# Shaping a minibinder against a MarR family regulator

The target is a MarR family transcriptional regulator from Bacillales, and the sequence shown may cover only one domain. Its binding site is mostly helical, combining aromatic and other nonpolar side chains with a charged stretch where a helix runs into a loop.

Target sequence: METMDDGTADDLRLFRIWSRASRAIFSNVGRDIESHGLSPDNFMILELLYNKGPQPIQKISERLEIPSGSITYVIDKLEKKGYVERRQSQEDRRTSNAVLTDEGRDLFDDIFPKHAAMISRNLSVVSAEEKRVLAELLKRIGLHAVAMGEEQKG

Starting minibinder, 64 residues: LEEELMRMNLGELVNMAFQAAGDSYAEFLRAQQLFEQVQKYGSDPKMAEELKEKLRRFIKIMVQ

Predicted starting complex, target first:
């Protein structure tokens, strides 16, 4: 059993605390998505269409890493729910776009603010100033960690 | 890019997946799902190789 200096022990404690906090928050993210009656794939497809507008179905499959064999099934279910519709592309008749319907947009106008509020509640135990500092610290650490990984590949 | 990705371990690929996802919330959530699979299954050699391939595909699509 080796002793560590206080700085290293504190660093390991910080790393553990940070990792546990992150894991807990992401667990709540997943639970929130499910509470709205959506699978993760449903939520991600709807958010992509909500944020970026109509998308070719193959592009959705590629960008969200949904197998091409599965994407048709998922889009079909979203169509049956009334949230998405298919439209033939004017640029390429063989390509279909997925388009968010008015009902799909109304759904996301309702659930996305609730989703964001859930995230805000997870962070509500710290002040606005503390969150700004935390964000800056995490950004600085993350950029440094990326740089270290790139140097080690050389 | 392809040759660089082939040399990366699971942790490096996860890190690059998050960087490549950019500001798209849906793509960020997909990267998070892949990371959770790595945490759950990454010590199984067969699953680790499948996860590496999923991560490589994700990254390549994001940077195109």
């Amino acid at each position: 059993m080796e002793t560590m200096d206080d700085g290293t022990a504190d660093d390991l404690r910080l790393f553990r605390i940070w990792s546990r906090a992150s894991r807990a928050i992401f667990s709540n993210v997943g639970r929130d998505i499910e509470s709205h009656g959506l699978s993760p794939d449903n939520f991600m497809i709807l958010e992509l269409l909500y944020n970026k507008g109509p998308q070719p179905i193959q592009k959705i499959s590629e960008r969200l890493e949904i197998p091409s064999g599965s994407i048709t099934y998922v889009i079909d279910k979203l169509e049956k729910k009334g949230y998405v519709e298919r439209r033939q592309s004017q640029e390429d008749r063989r390509t279909s776009n997925a388009v968010l319907t008015d009902e799909g947009r109304d759904l996301f106008d309702d659930i996305f603010p609730k989703h964001a509020a859930m995230i805000s509640r997870n962070l509500s135990v710290v002040s606005a100033e503390e969150k700004r500092v935390l964000a800056e610290l995490l950004k600085r650490i993350g950029l440094h960690a990326v740089a270290m990984g790139e140097e080690q590949k050389g | 890019l392809e040759e660089e990705l082939m040399r990366m371990n699971l942790g490096e690929l996860v890190n690059m997946a998050f960087q490549a996802a950019g500001d798209s919330y849906a793509e960020f959530l997909r990267a998070q799902q892949l990371f959770e699979q790595v945490q759950k299954y990454g010590s199984d050699p067969k699953m680790a190789e499948e996860l590496k391939e999923k991560l490589r595909r994700f990254i390549k699509i994001m940077v195109q």

All structures and binding effects described here are computed, not measured. Each mutant is compared with its parent, the best design up to that point, and every substitution is in the binder.

## Charged contacts around the target's loop

Does predicted binding rise after R57E? No, it falls, and the parent stays. In the binder's fourth helix, R57 lies against the target's loop residue E65 and forms a salt bridge with it. The mutant has no reliable bound pose to inspect, but swapping an attractive pair for neighboring negative charges is a likely cause.

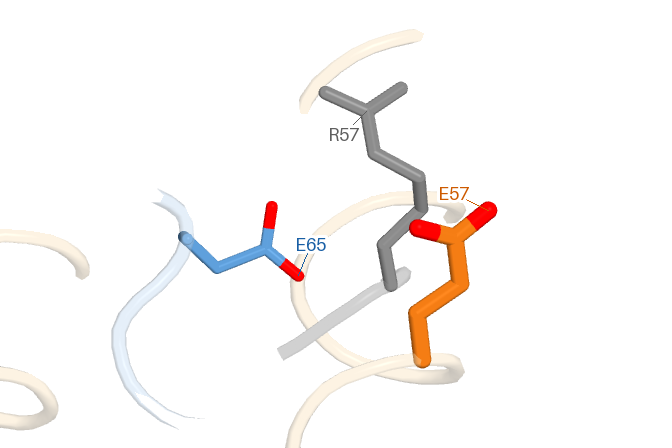
R57E beside target E65, with the old side chain in gray, the new one in orange and the target in blue. In every panel, a dashed line is a polar contact in that particular model; the description keeps to bonds found in a majority of the models.

Is R30H tolerated without loss of affinity? No, affinity is predicted to drop, so arginine is kept. From the binder's third helix, R30 forms a salt bridge with target D41, rests against target M44, L64 and E65, and hydrogen-bonds to the backbone of that L64. The mutant cannot be placed with confidence. Histidine, shorter and mostly uncharged, may be unable to span this region.

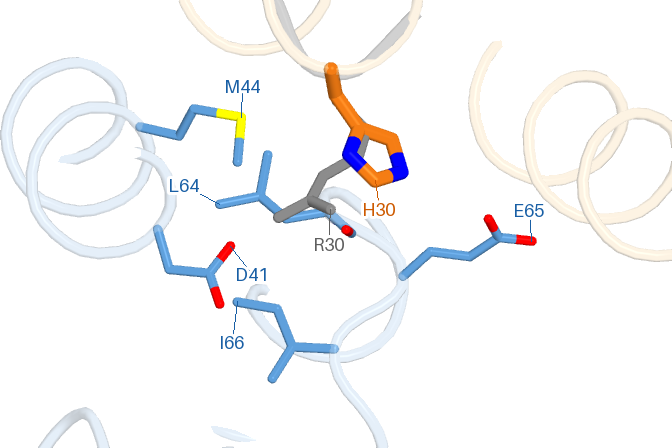
R30H with target D41, M44, L64, E65 and I66.

## The binder's first helix

Should E4K go into an affinity-maturation round? It is optional, since modelled binding seems unaffected, and the parent is retained. Binder E4 forms a salt bridge with target K153, whereas lysine finds no lasting contact. That even a charge reversal passes suggests this pairing contributes little.

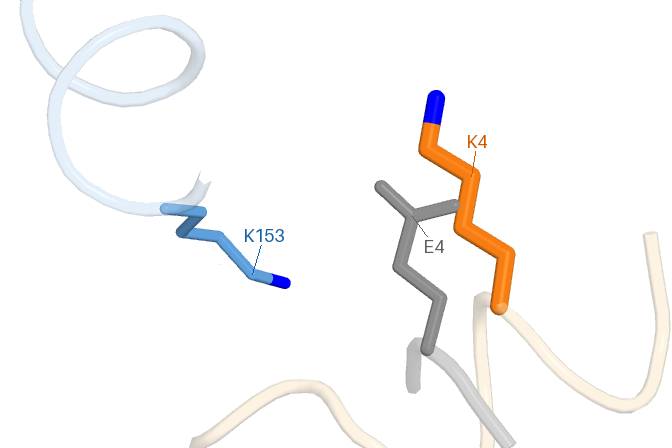
E4K near target K153.

Does binding rise after E4D? No, it is predicted to stay about level, and E4 remains. Aspartate keeps the negative charge on a shorter side chain but holds no steady contact with target K153. Binder R30 also loses touch with target E65. Neither loss appears to matter much.

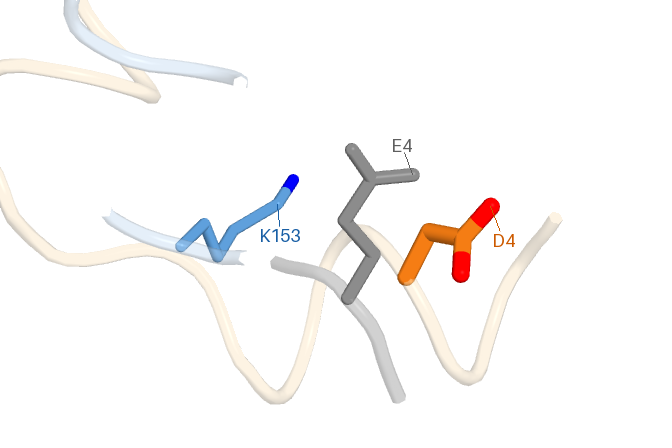
E4D near target K153.

## Around target R63 and K153

Is M62N tolerated without loss of affinity? Yes, and predicted affinity even improves greatly, making this mutant the parent. In the binder's fourth helix, methionine simply leans on target R63, while asparagine hydrogen-bonds to that residue's backbone. Binder K54 also comes to rest on target E65, and binder F58 on target R63. The short amide plausibly fixes the helix in a position that lets these other residues engage.

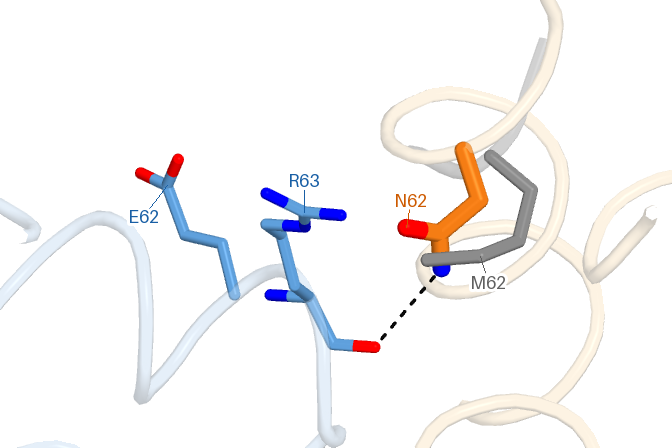
M62N with target E62 and R63.

Does E12D belong in a maturation round? It is optional, with little change in computed binding, and it is not carried forward. E12, in the binder's second helix, both lies against target K153 and forms a salt bridge with it. Aspartate preserves the bridge and gives up the packing, which seems dispensable.

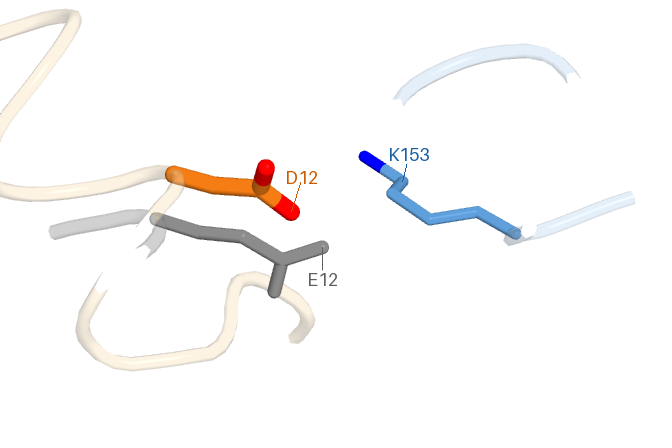
E12D beside target K153.

Does predicted binding rise after E27L? Yes, it rises, and this mutant becomes the parent. In the binder's third helix, E27 forms a salt bridge with target R63. Leucine lies against the arginine instead, and binder N62 gains a further hydrogen bond to it. Arginine has a nonpolar stem beneath its charged tip, so leucine may support the stem while leaving the tip free for N62.

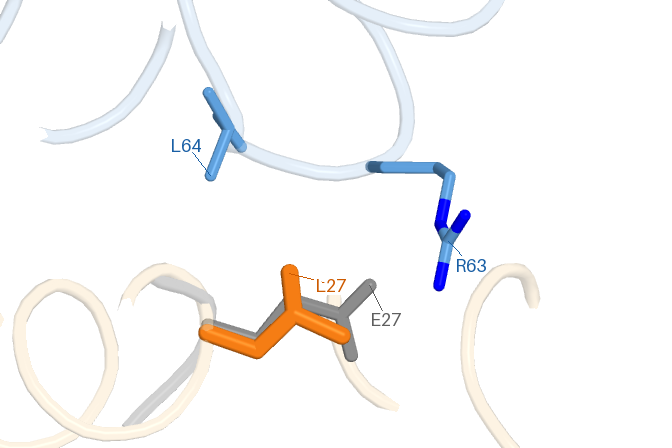
E27L with target R63 and L64.

## The aromatic patch and the binder's fourth helix

Can the binder take Y25R without losing affinity? No, the predicted loss is large, and tyrosine stays. Y25, in the binder's third helix, nestles among target F43, E47, F112 and H115 and hydrogen-bonds to the histidine. No dependable pose emerges with arginine. A flexible, charged side chain is probably a poor substitute for a flat ring in these largely aromatic surroundings.

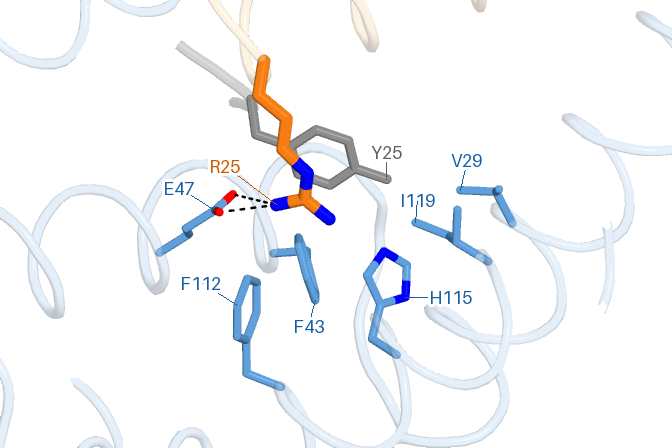
Y25R with target V29, F43, E47, F112, H115 and I119.

Should N62T go into a maturation round? No, it seems to undermine modelled binding severely, and it is set aside. Binder N62 touches target R63 and hydrogen-bonds to both its backbone and its side chain. Threonine only grazes that arginine, and binder K54 parts from target E65. Polarity alone appears insufficient, perhaps because the branched threonine lacks the amide's reach and geometry.

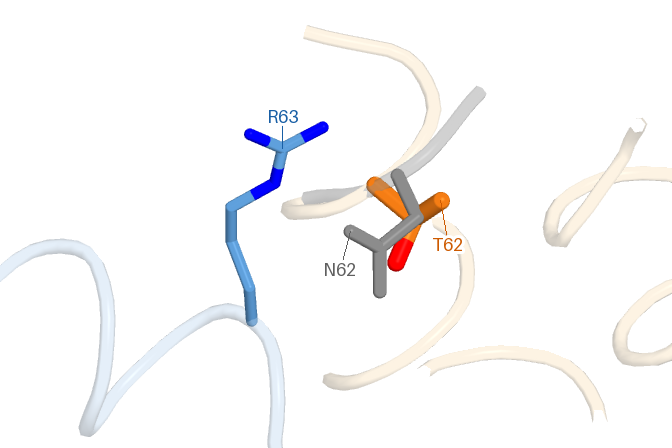
N62T beside target R63.

Does binding rise after K54M? No, the prediction stays essentially flat, so the parent keeps K54. Lysine and methionine both lie against target E65 from the binder's fourth helix. Since the neutral side chain serves about as well, a positive charge seems unnecessary here despite the acidic neighbor.

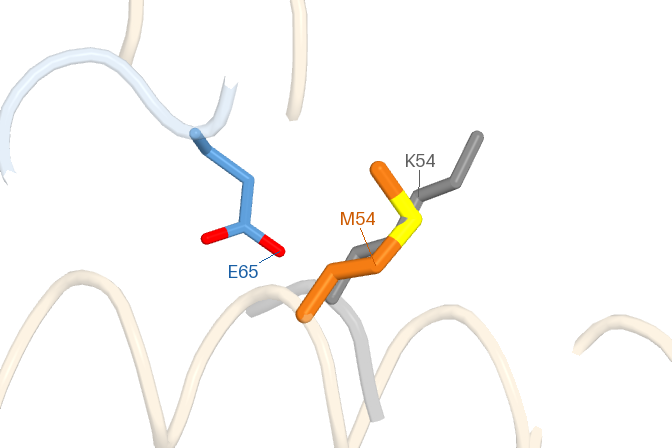
K54M beside target E65.

Is Y25N tolerated without loss of affinity? No, computed affinity falls sharply, and the parent is unchanged. Asparagine can form hydrogen bonds, but it lacks the ring that binder Y25 sets against target F43, E47, F112 and H115. The mutant's pose is too uncertain to read. Together with Y25R, this suggests that the patch needs aromatic bulk as well as any bond to the histidine.

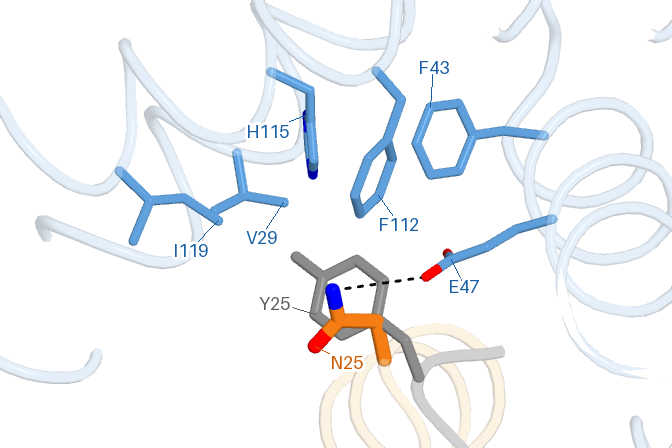
Y25N with target V29, F43, E47, F112, H115 and I119.

## The helix end at target E62 and R63

Is L27W one to take into affinity maturation? No, it is predicted to weaken binding greatly, so leucine stays. Binder L27 touches only target R63, while tryptophan also reaches target L48 and L64, and binder R30 regains contact with target E65. However, binder N62 loses its hydrogen bonds to target R63, and binder K54 leaves target E65. The bulky ring probably disturbs the seating of the fourth helix, at a cost the added contacts do not repay.

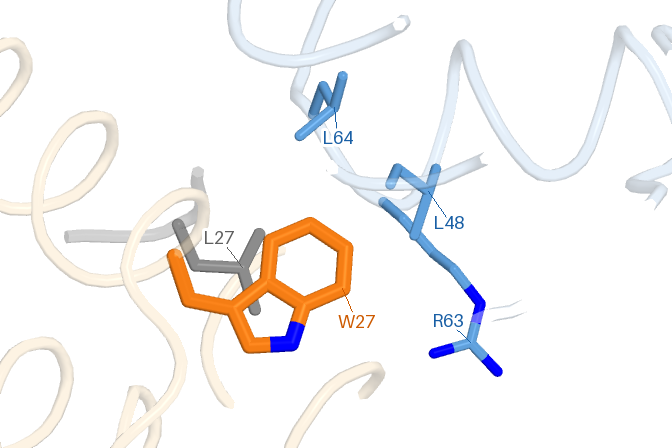
L27W with target L48, R63 and L64.

Does modelled binding rise after I61A? Yes, it rises, and the substitution joins the parent. In the binder's fourth helix, isoleucine rests on target E62 and R63, whereas alanine touches only the glutamate. Losing a contact does not itself explain the gain, though a smaller side chain might ease crowding beside binder N62.

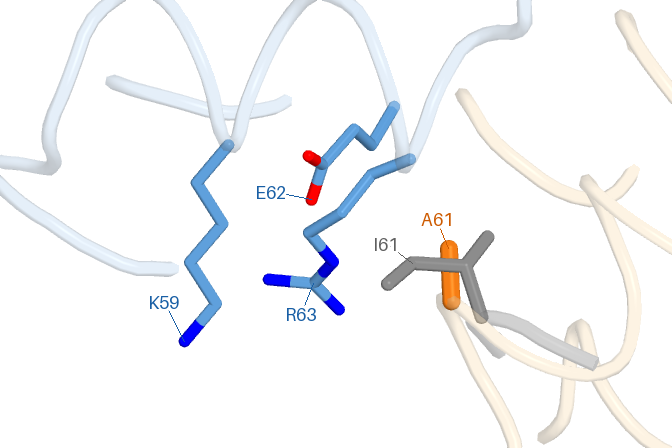
I61A with target K59, E62 and R63.

Is N62M tolerated without loss of affinity? No, predicted affinity drops steeply, and asparagine is kept. Restoring methionine preserves contact with target R63 but removes the hydrogen bonds to it. Binder A61 now touches that arginine too, without making up the difference. This agrees with M62N and N62T in pointing to the amide's hydrogen bonding as the important feature.

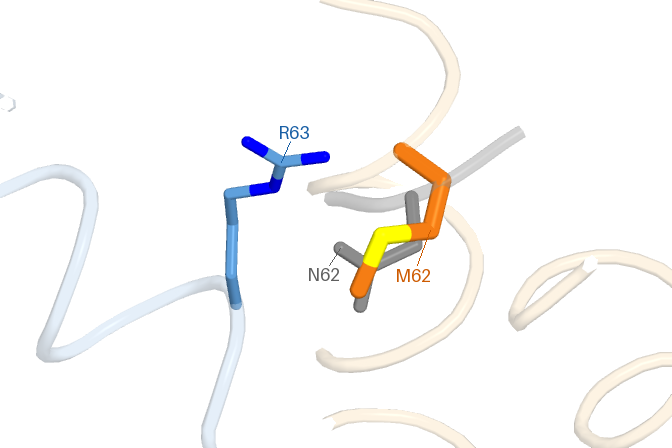
N62M beside target R63.

## Along the binder's third helix

Should R30K go into a maturation round? It is optional, as computed binding seems unaffected, and the parent retains R30. Lysine loses the salt bridge to target D41, but still lies against target M44 and L64, keeps the hydrogen bond to the L64 backbone and adds contact with target E65. Read alongside R30H, this suggests that a long, positive side chain reaching that backbone matters more than the salt bridge.

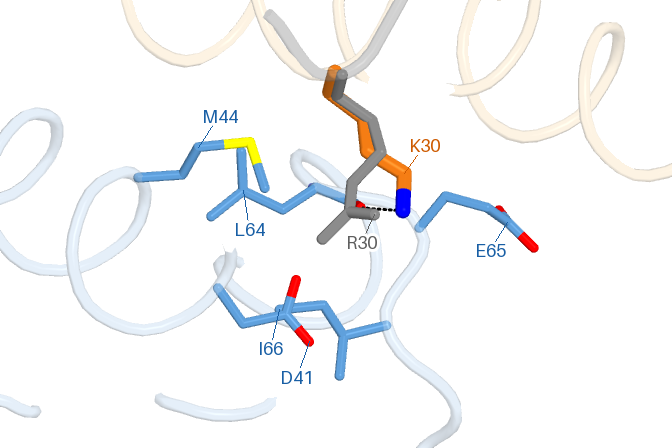
R30K with target D41, M44, L64, E65 and I66.

Does binding rise after E36I? No, it is expected to stay much the same, and the substitution is left out. Binder E36 only brushes target F26, and isoleucine makes no persistent contact. The position is probably too peripheral for a nonpolar side chain to benefit from the nearby ring.

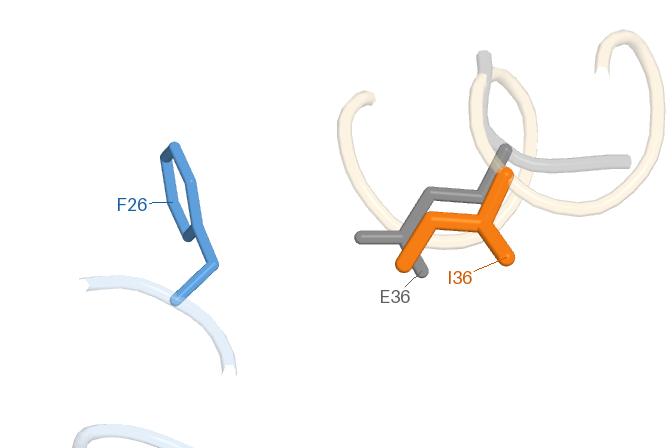
E36I near target F26.

## The interface as a whole

The best design overall carries E27L/I61A/M62N. It is predicted to bind far better than the start, and its interface is modelled with confidence.

Final sequence: LEEELMRMNLGELVNMAFQAAGDSYALFLRAQQLFEQVQKYGSDPKMAEELKEKLRRFIKANVQ

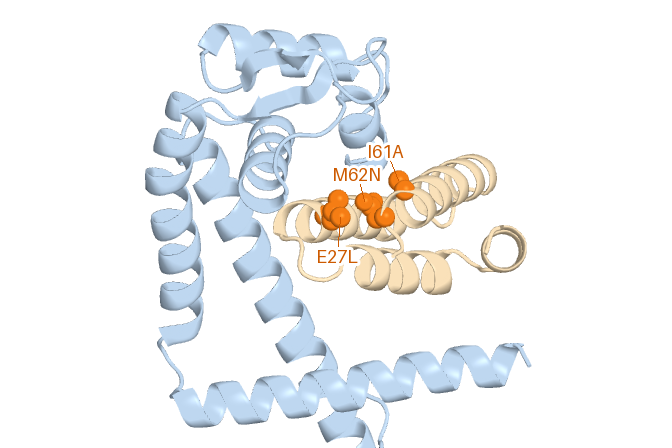
The final complex, with the target in pale blue, the binder in pale orange and the side chains of E27L/I61A/M62N as orange spheres.

In the binder's third helix, the predictions favor tyrosine at 25, set against target F43, F112 and H115, and arginine or lysine at 30, reaching the backbone of target L64. Binder A26, F28, L29 and Q32 also line the interface, though no mutant tests them.

Around target R63, the favored binder has a medium-sized nonpolar leucine at 27, a small alanine at 61 and a hydrogen-bonding asparagine at 62. Nearby, arginine at binder position 57 complements target E65. Binder positions 4, 12, 36 and 54 appear indifferent to the substitutions tried.

The predictions argue against replacing the binder's ring at 25 with a charged or small polar side chain, and against histidine at 30 or a negative charge at 57. They also disfavor changes that cost the hydrogen bonds to target R63, whether directly, with threonine or methionine at 62, or indirectly, with a bulky tryptophan at 27.